# Nanobody variants against an RNA-binding protein from Bacilli

The target, an RNA-binding protein from Bacilli: MKSGQKIIELRLYDERRQTITIGDYIVFYLLNDKRKKLTTEVVCLHIFDDFSQLYESLDLLKCGYTLDDIETARPEEMERYYPPEQIRKYGALGIELRLLHG

The starting nanobody, numbered sequentially along its chain: EVKLVESGGGLVQPGGSLRLSCAASGSIFIFQDMGWYRQTPGKQRDLVADIDIDGSTRYGDSVKGRFTISRDNTKNTVYLQMNSLKPEDTAVYYCYGDDGAPRFYWGQGTQVTVSS

Folding the sequences together gives this model.
């Protein structure tokens, strides 16, 4: 991930994610060297009723899909991980991040 | 390539205990969330427990007080201590890990059977 590049992280908008605000920092730590990290800033929160609406609205290439797998990307893939009741209760969240220069 | 490998399942009598482990390999980042779902025949996967990178936990209502989740971030490994097991806990238990959007990883599943 290059500095200044925006990426979008996909989650349930559950109680943990409801505490996230624009301007917060999310840090990704390397497994074998905690001194090496990627610091990102939350620049936008995209809230939807479900992942079908999310997949229709967001650029999936920013969400971690590649040109090779985007043709097979389906919102139902997220439903295998999150029970439909929880999706209906919480909704879907796209967290738009910007990589900061270290 | 990222892989999740579960271990520790098996057959146990009601009231017994099992400890599940799930080790991730191939990821360069510490996972944000790790946890366990379970599935019985004819039903969808249900959340058992998960734990975030800071140690915050969630538990399914049916396992609260009996199951304890923990993780070792230095190994990208998650553990599930299952106590006071009931026949209703019989299921395939799937390890789950989330390293970012939309990359979710599942293990192959480990069978837990609670039967007298």
């Amino acid at each position: 991930m290059k500095s200044g590049q925006k990426i979008i992280e996909l989650r349930l908008y559950d109680e943990r994610r409801q505490t996230i605000t624009i301007g917060d920092y999310i840090v990704f730590y390397l497994l074998n060297d905690k001194r090496k990290k990627l610091t990102t800033e939350v620049v936008c929160l995209h809230i939807f009723d479900d992942f079908s609406q999310l997949y229709e609205s967001l650029d999936l290439l920013k969400c971690g899909y590649t040109l090779d797998d985007i043709e097979t990307a389906r919102p139902e893939e997220m439903e295998r991980y999150y029970p439909p009741e929880q999706i209906r209760k919480y909704g879907a969240l796209g967290i738009e991040l910007r990589l900061l220069h270290g | 390539e990222v892989k999740l490998v579960e271990s520790g399942g098996g057959l146990v009598q009601p009231g017994g205990s099992l400890r599940l482990s799930c080790a991730a390999s191939g990821s360069i980042f510490i996972f944000q969330d790790m946890g366990w779902y379970r599935q019985t025949p004819g039903k969808q996967r249900d959340l058992v427990a998960d734990i975030d990178i800071d140690g915050s936990t969630r538990y399914g209502d049916s396992v609260k007080g009996r199951f304890t989740i923990s993780r070792d971030n230095t190994k990208n490994t998650v553990y599930l201590q299952m106590n006071s097991l009931k026949p209703e806990d019989t299921a395939v238990y799937y390890c789950y890990g989330d390293d970012g959007a939309p990359r979710f990883y599942w293990g192959q599943g480990t069978q837990v059977t609670v039967s007298s």

All structures and binding changes described here are computational predictions, not experimental observations.

## CDR3, CDR1 and the target's strands

P102N, in CDR3, is predicted to leave binding about the same. The proline only grazes target C63 and G64, whereas asparagine hydrogen-bonds to the backbone of target I8, L10 and C63 and rests against E9 and L10. These contacts bring no evident advantage here, and the starting design remains the reference.

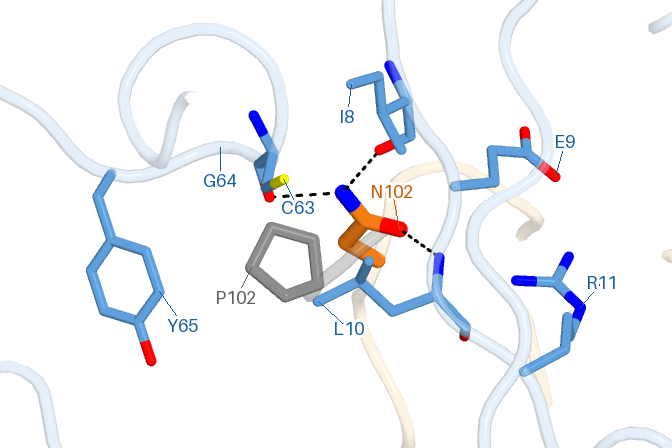
P102N near target I8, E9, L10 and C63, with the old side chain gray, the new one orange and target residues blue. Dashes in these pictures mark polar contacts in a single prediction; the description keeps to bonds found in a majority of the models.

With F29Y in CDR1, predicted binding is essentially unchanged. Both rings lie against target F28, L30 and L38, so this hydrophobic patch seems to tolerate the added hydroxyl. The reference keeps phenylalanine.

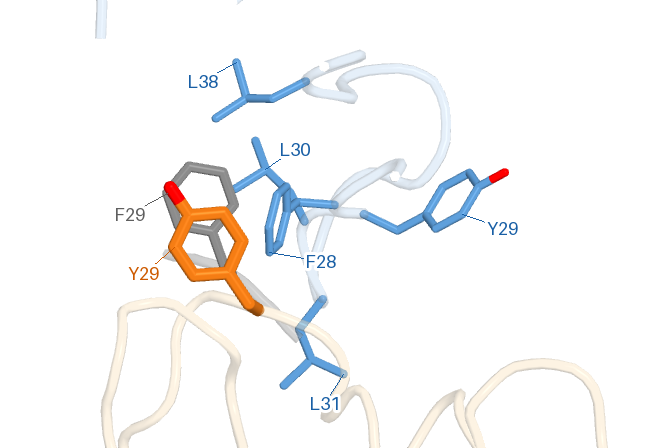
F29Y beside target F28, L30 and L38.

R103N, in CDR3, is predicted to bind about as well as the reference. Arginine skims target G64 and D69, while asparagine touches and hydrogen-bonds to target Y81. Binder F104 loses its own contact with Y81, which may cancel any benefit. R103 stays.

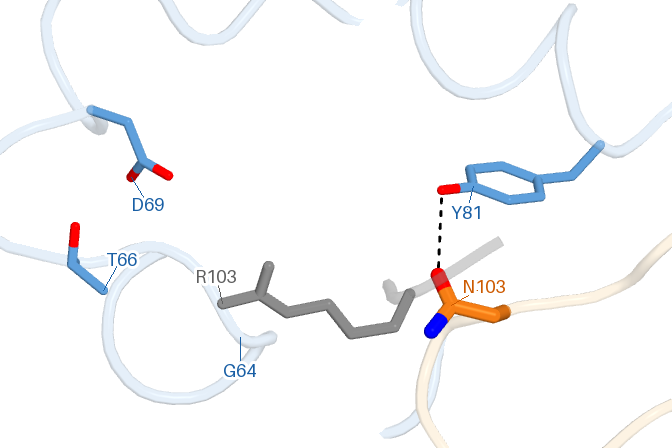
R103N with target G64, D69 and Y81.

## CDR2 and its surroundings

D52W makes little difference to predicted binding. Aspartate and tryptophan both sit against target R16, on a helix, and elsewhere binder D98 gains a salt bridge to target R17. Position 52 appears to have room for bulk without rewarding it, and the mutation is set aside.

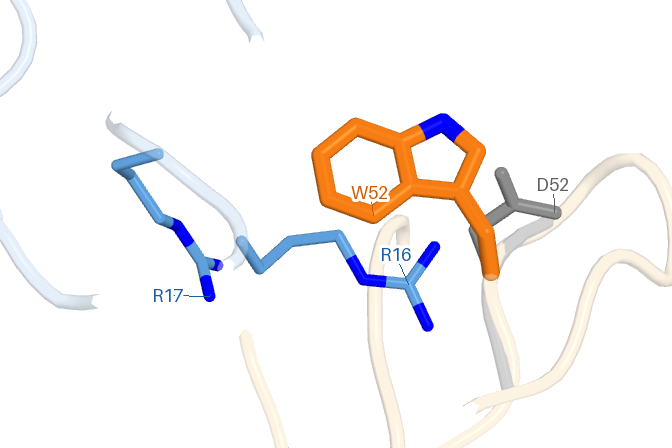
D52W near target R16 and R17, with the old binder laid onto the new pose.

Predicted binding also holds steady with I51E. Neither side chain does more than brush target R16, so the new charge finds no partner there. Binder R58 loses its salt bridge to target D14 while binder D98 gains one to R17, perhaps an even trade. The reference is unchanged.

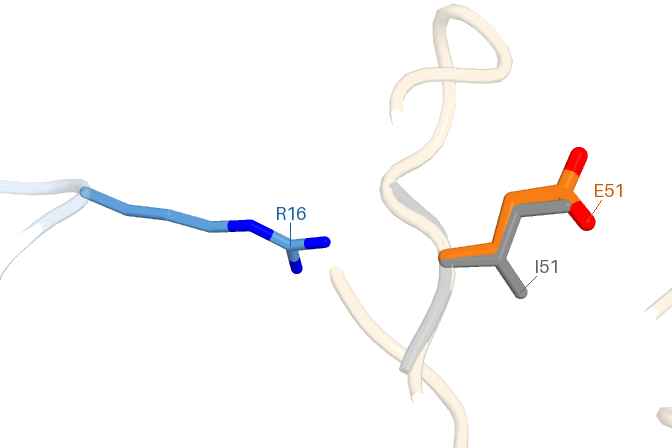
I51E and target R16, with the old binder laid onto the new pose.

The variant F29Y+T57K+P102S is predicted to bind much like the reference. Tyrosine preserves the ring contacts, position 57 stays at the fringe of target R16, and serine 102 lies only loosely near target E9 and R11. No firm contact is added, and none of these mutations is adopted.

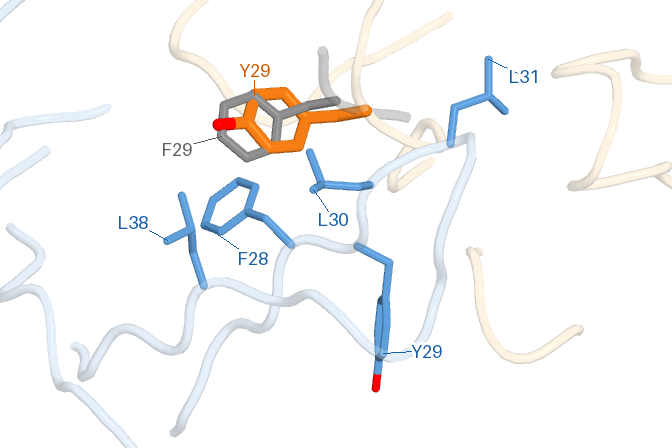
F29Y from the combined variant, beside target F28, L30 and L38.

R58H is predicted to diminish binding. In the reference, this CDR2 arginine forms a salt bridge with target D14, despite lying close to the positive R16. The variant cannot be placed reliably on the target, so its contacts are unknown, though a shorter, mostly neutral histidine would plausibly miss D14. R58 is retained.

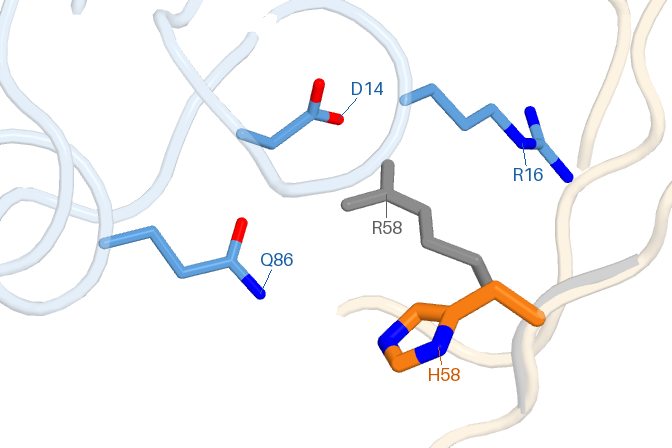
R58H near target D14 and R16, with the variant laid onto the earlier design's pose.

## CDR3 along the target strand from I7 to R11

D99E is predicted to boost binding. Both acids make only glancing contact with target F28, so direct contacts do not explain the gain. Nearby, the backbone of binder A101 gains a hydrogen bond to target E9, and binder I30 reaches target K34, although binder D52 slips off R16. The longer side chain may seat the loop differently. This variant becomes the reference.

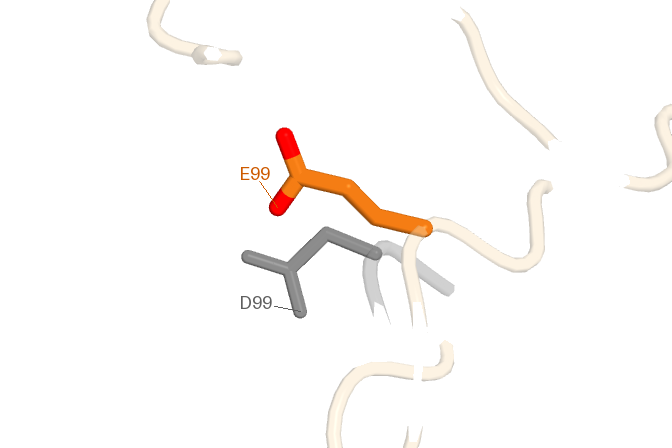
D99E, with no target residue close enough to be drawn.

P102N, now made alongside E99, is predicted to bind better. Where proline rests on target G64, asparagine again hydrogen-bonds to the backbone of target I8, L10 and C63, and its own backbone now bonds to E9. A small amide suits exposed backbone groups, and proline has no NH to donate. Since the same mutation was neutral earlier, its value seems to depend on how E99 arranges the loop. N102 is carried forward.

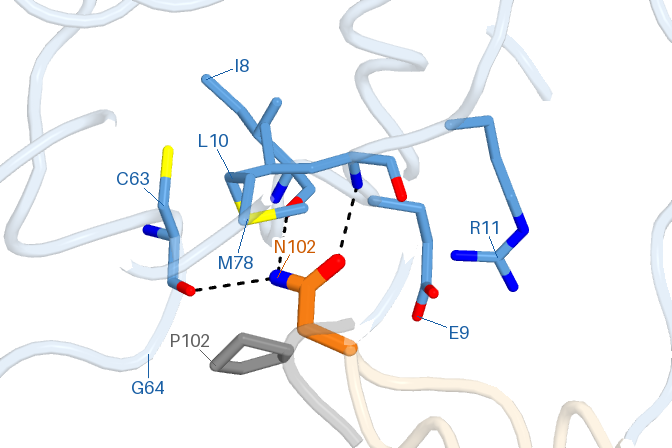
P102N with target I8, E9, L10 and C63.

A101I is predicted to improve binding. The backbone hydrogen bond to target E9 survives, and the larger side chain reaches target F28, although binder N102 eases away from L10. Covering more of that aromatic ring with a hydrophobic group probably accounts for the gain. I101 joins the reference.

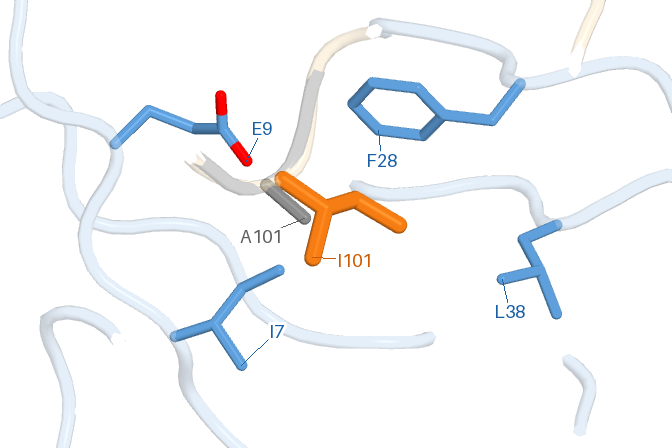
A101I among target I7, E9, F28 and L38.

G100R is predicted to bind worse. Glycine lies lightly against target E9, R11 and F28. Arginine presses onto F28, but binder I101 loses that contact and binder N102 loses its hydrogen bond to target I8. The long side chain appears to displace better-suited neighbours, so G100 stays.

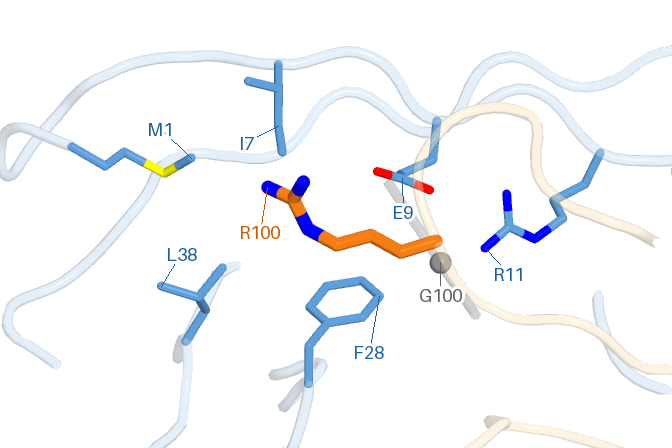
G100R near target E9, R11 and F28.

## The CDR1 and CDR2 faces, with CDR3

For S27T+F29M+D50E, the prediction is diminished binding. Position 27 remains marginal to target L31. Methionine 29 keeps target F28, Y29 and L30 but misses L38, while glutamate 50 retains the salt bridge to target R16 and adds one to R17. Losing the ring is a plausible cost, but these mutations cannot be judged separately. The reference stands.

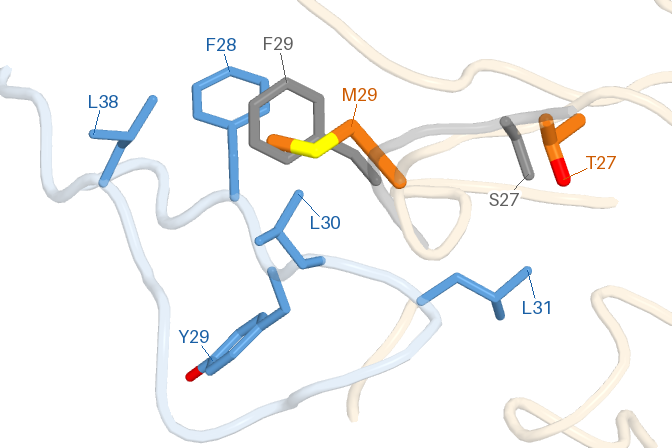
F29M and S27T with target F28, Y29, L30, L31 and L38.

D33P+D52S+I53T is predicted to bind far worse. In the reference, binder D33 forms salt bridges with target R16 and R17, D52 lies against R16, and I53 touches target Y29. No dependable binding mode emerges for the variant. Removing acids beside these arginines may be responsible, as may proline distorting CDR1. The variant is dropped.

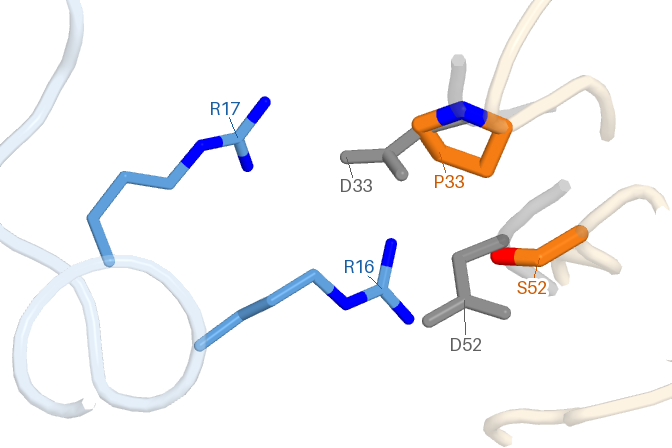
D33P and D52S near target R16 and R17.

On its own, F29I is predicted to diminish binding. Phenylalanine contacts target F28, Y29, L30 and L38, whereas isoleucine only skims Y29, L30 and L31. Hydrophobicity alone seems insufficient, with the patch needing the reach and flat surface of a ring. The reference keeps F29.

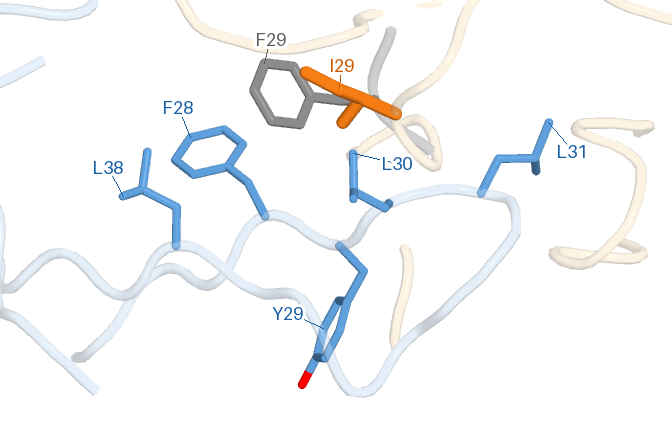
F29I beside target F28, Y29, L30, L31 and L38.

F29Y+I53V+F104R is predicted to boost binding. Tyrosine holds the same patch as phenylalanine, and valine 53 gives up the contact with target Y29. Arginine 104 keeps the phenylalanine's contact with target Y81, extends to Y82, and hydrogen-bonds to Y82 and the backbone of L10. Binder D33 also gains a salt bridge to target R11. Arginine can both lie against rings and donate hydrogen bonds, which may help, but no variant isolates its effect. All three mutations enter the reference.

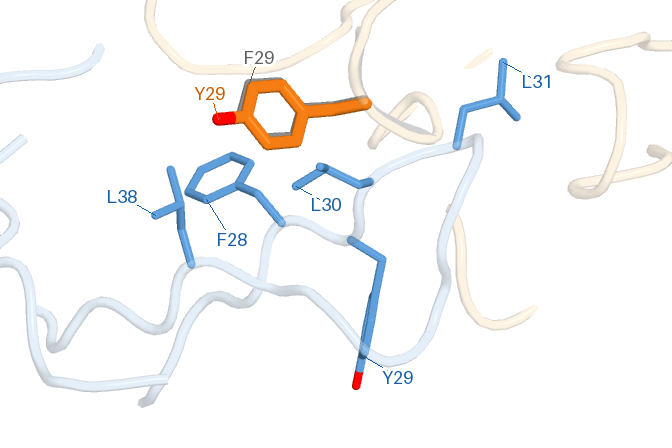
F29Y from the combined variant, with target F28, Y29, L30 and L38.

S56D, in CDR2, is predicted to diminish binding sharply. Either residue hydrogen-bonds to target R16 through its backbone, but the new acid makes no salt bridge, and binder D52 loses its own to R16. Binder Y29 and Y37 also lose contact with target Y29 and P83, respectively. Another negative charge near binder D50 and D52 may unsettle the loop and shift the whole nanobody. S56 stays.

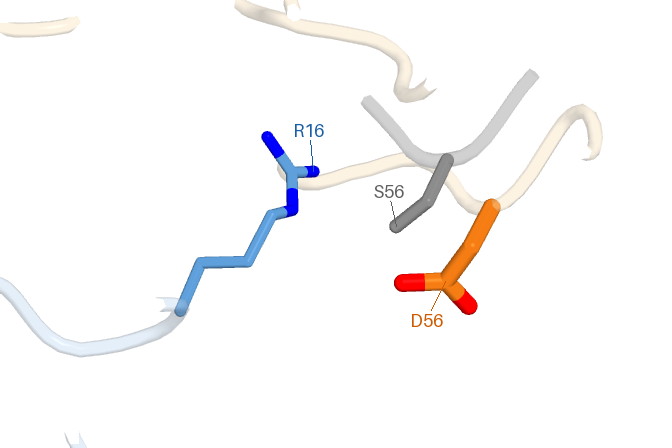
S56D next to target R16.

Y29N+E99K+I101V is predicted to bind much worse, and its placement is too uncertain to read contacts from. It removes the ring from the target's F28 patch, reverses the charge at 99, and shortens the side chain covering target I7 and F28. Any of these could contribute, and the reference is unchanged.

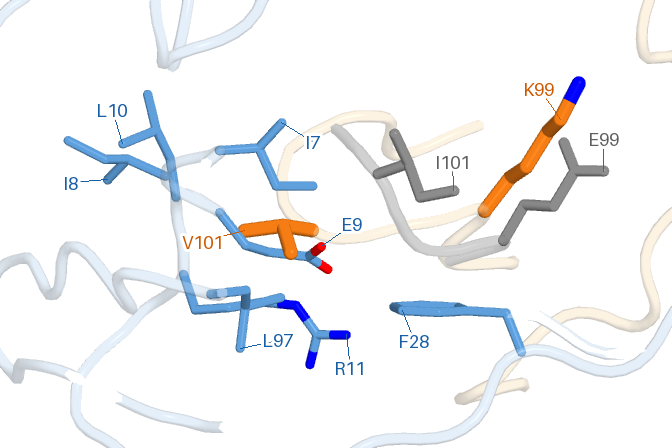
I101V and E99K near target I7, E9, R11 and F28, with the variant laid onto the earlier design's pose.

## The interface as a whole

The best design carries F29Y+I53V+D99E+A101I+P102N+F104R. It is predicted to bind far better than the starting nanobody, with moderate confidence in the modelled interface.

Its sequence: EVKLVESGGGLVQPGGSLRLSCAASGSIYIFQDMGWYRQTPGKQRDLVADIDVDGSTRYGDSVKGRFTISRDNTKNTVYLQMNSLKPEDTAVYYCYGDEGINRRYWGQGTQVTVSS

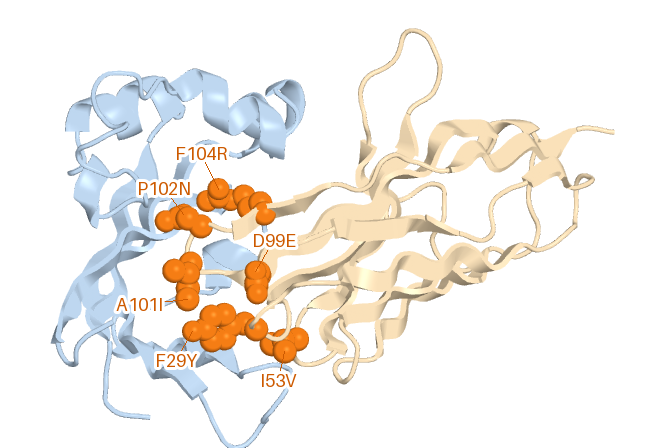
The final complex, with the target pale blue, the binder pale orange and side chains that differ from the start as orange spheres.

The predictions favor an aromatic ring at binder position 29, either phenylalanine or tyrosine, over target F28, Y29, L30 and L38. On either side, binder I28 and I30 pair backbone to backbone with target L31 and Y29.

In CDR3, they favor glutamate at 99, glycine at 100, a hydrophobic isoleucine at 101 against target I7 and F28, and, with E99 present, asparagine at 102 to bond with the target backbone. Binder R104 and W106 engage the region around target Y81, though arginine's benefit is predicted only in combination.

The target's R11, R16 and R17 are met by binder acids D33, D50, D52 and D98, while binder R58 pairs with target D14 and E15. The predictions argue against stripping acids from this set together, but also against adding one at 56. Other changes to avoid are histidine at 58, arginine at 100 and a nonaromatic side chain such as isoleucine at 29.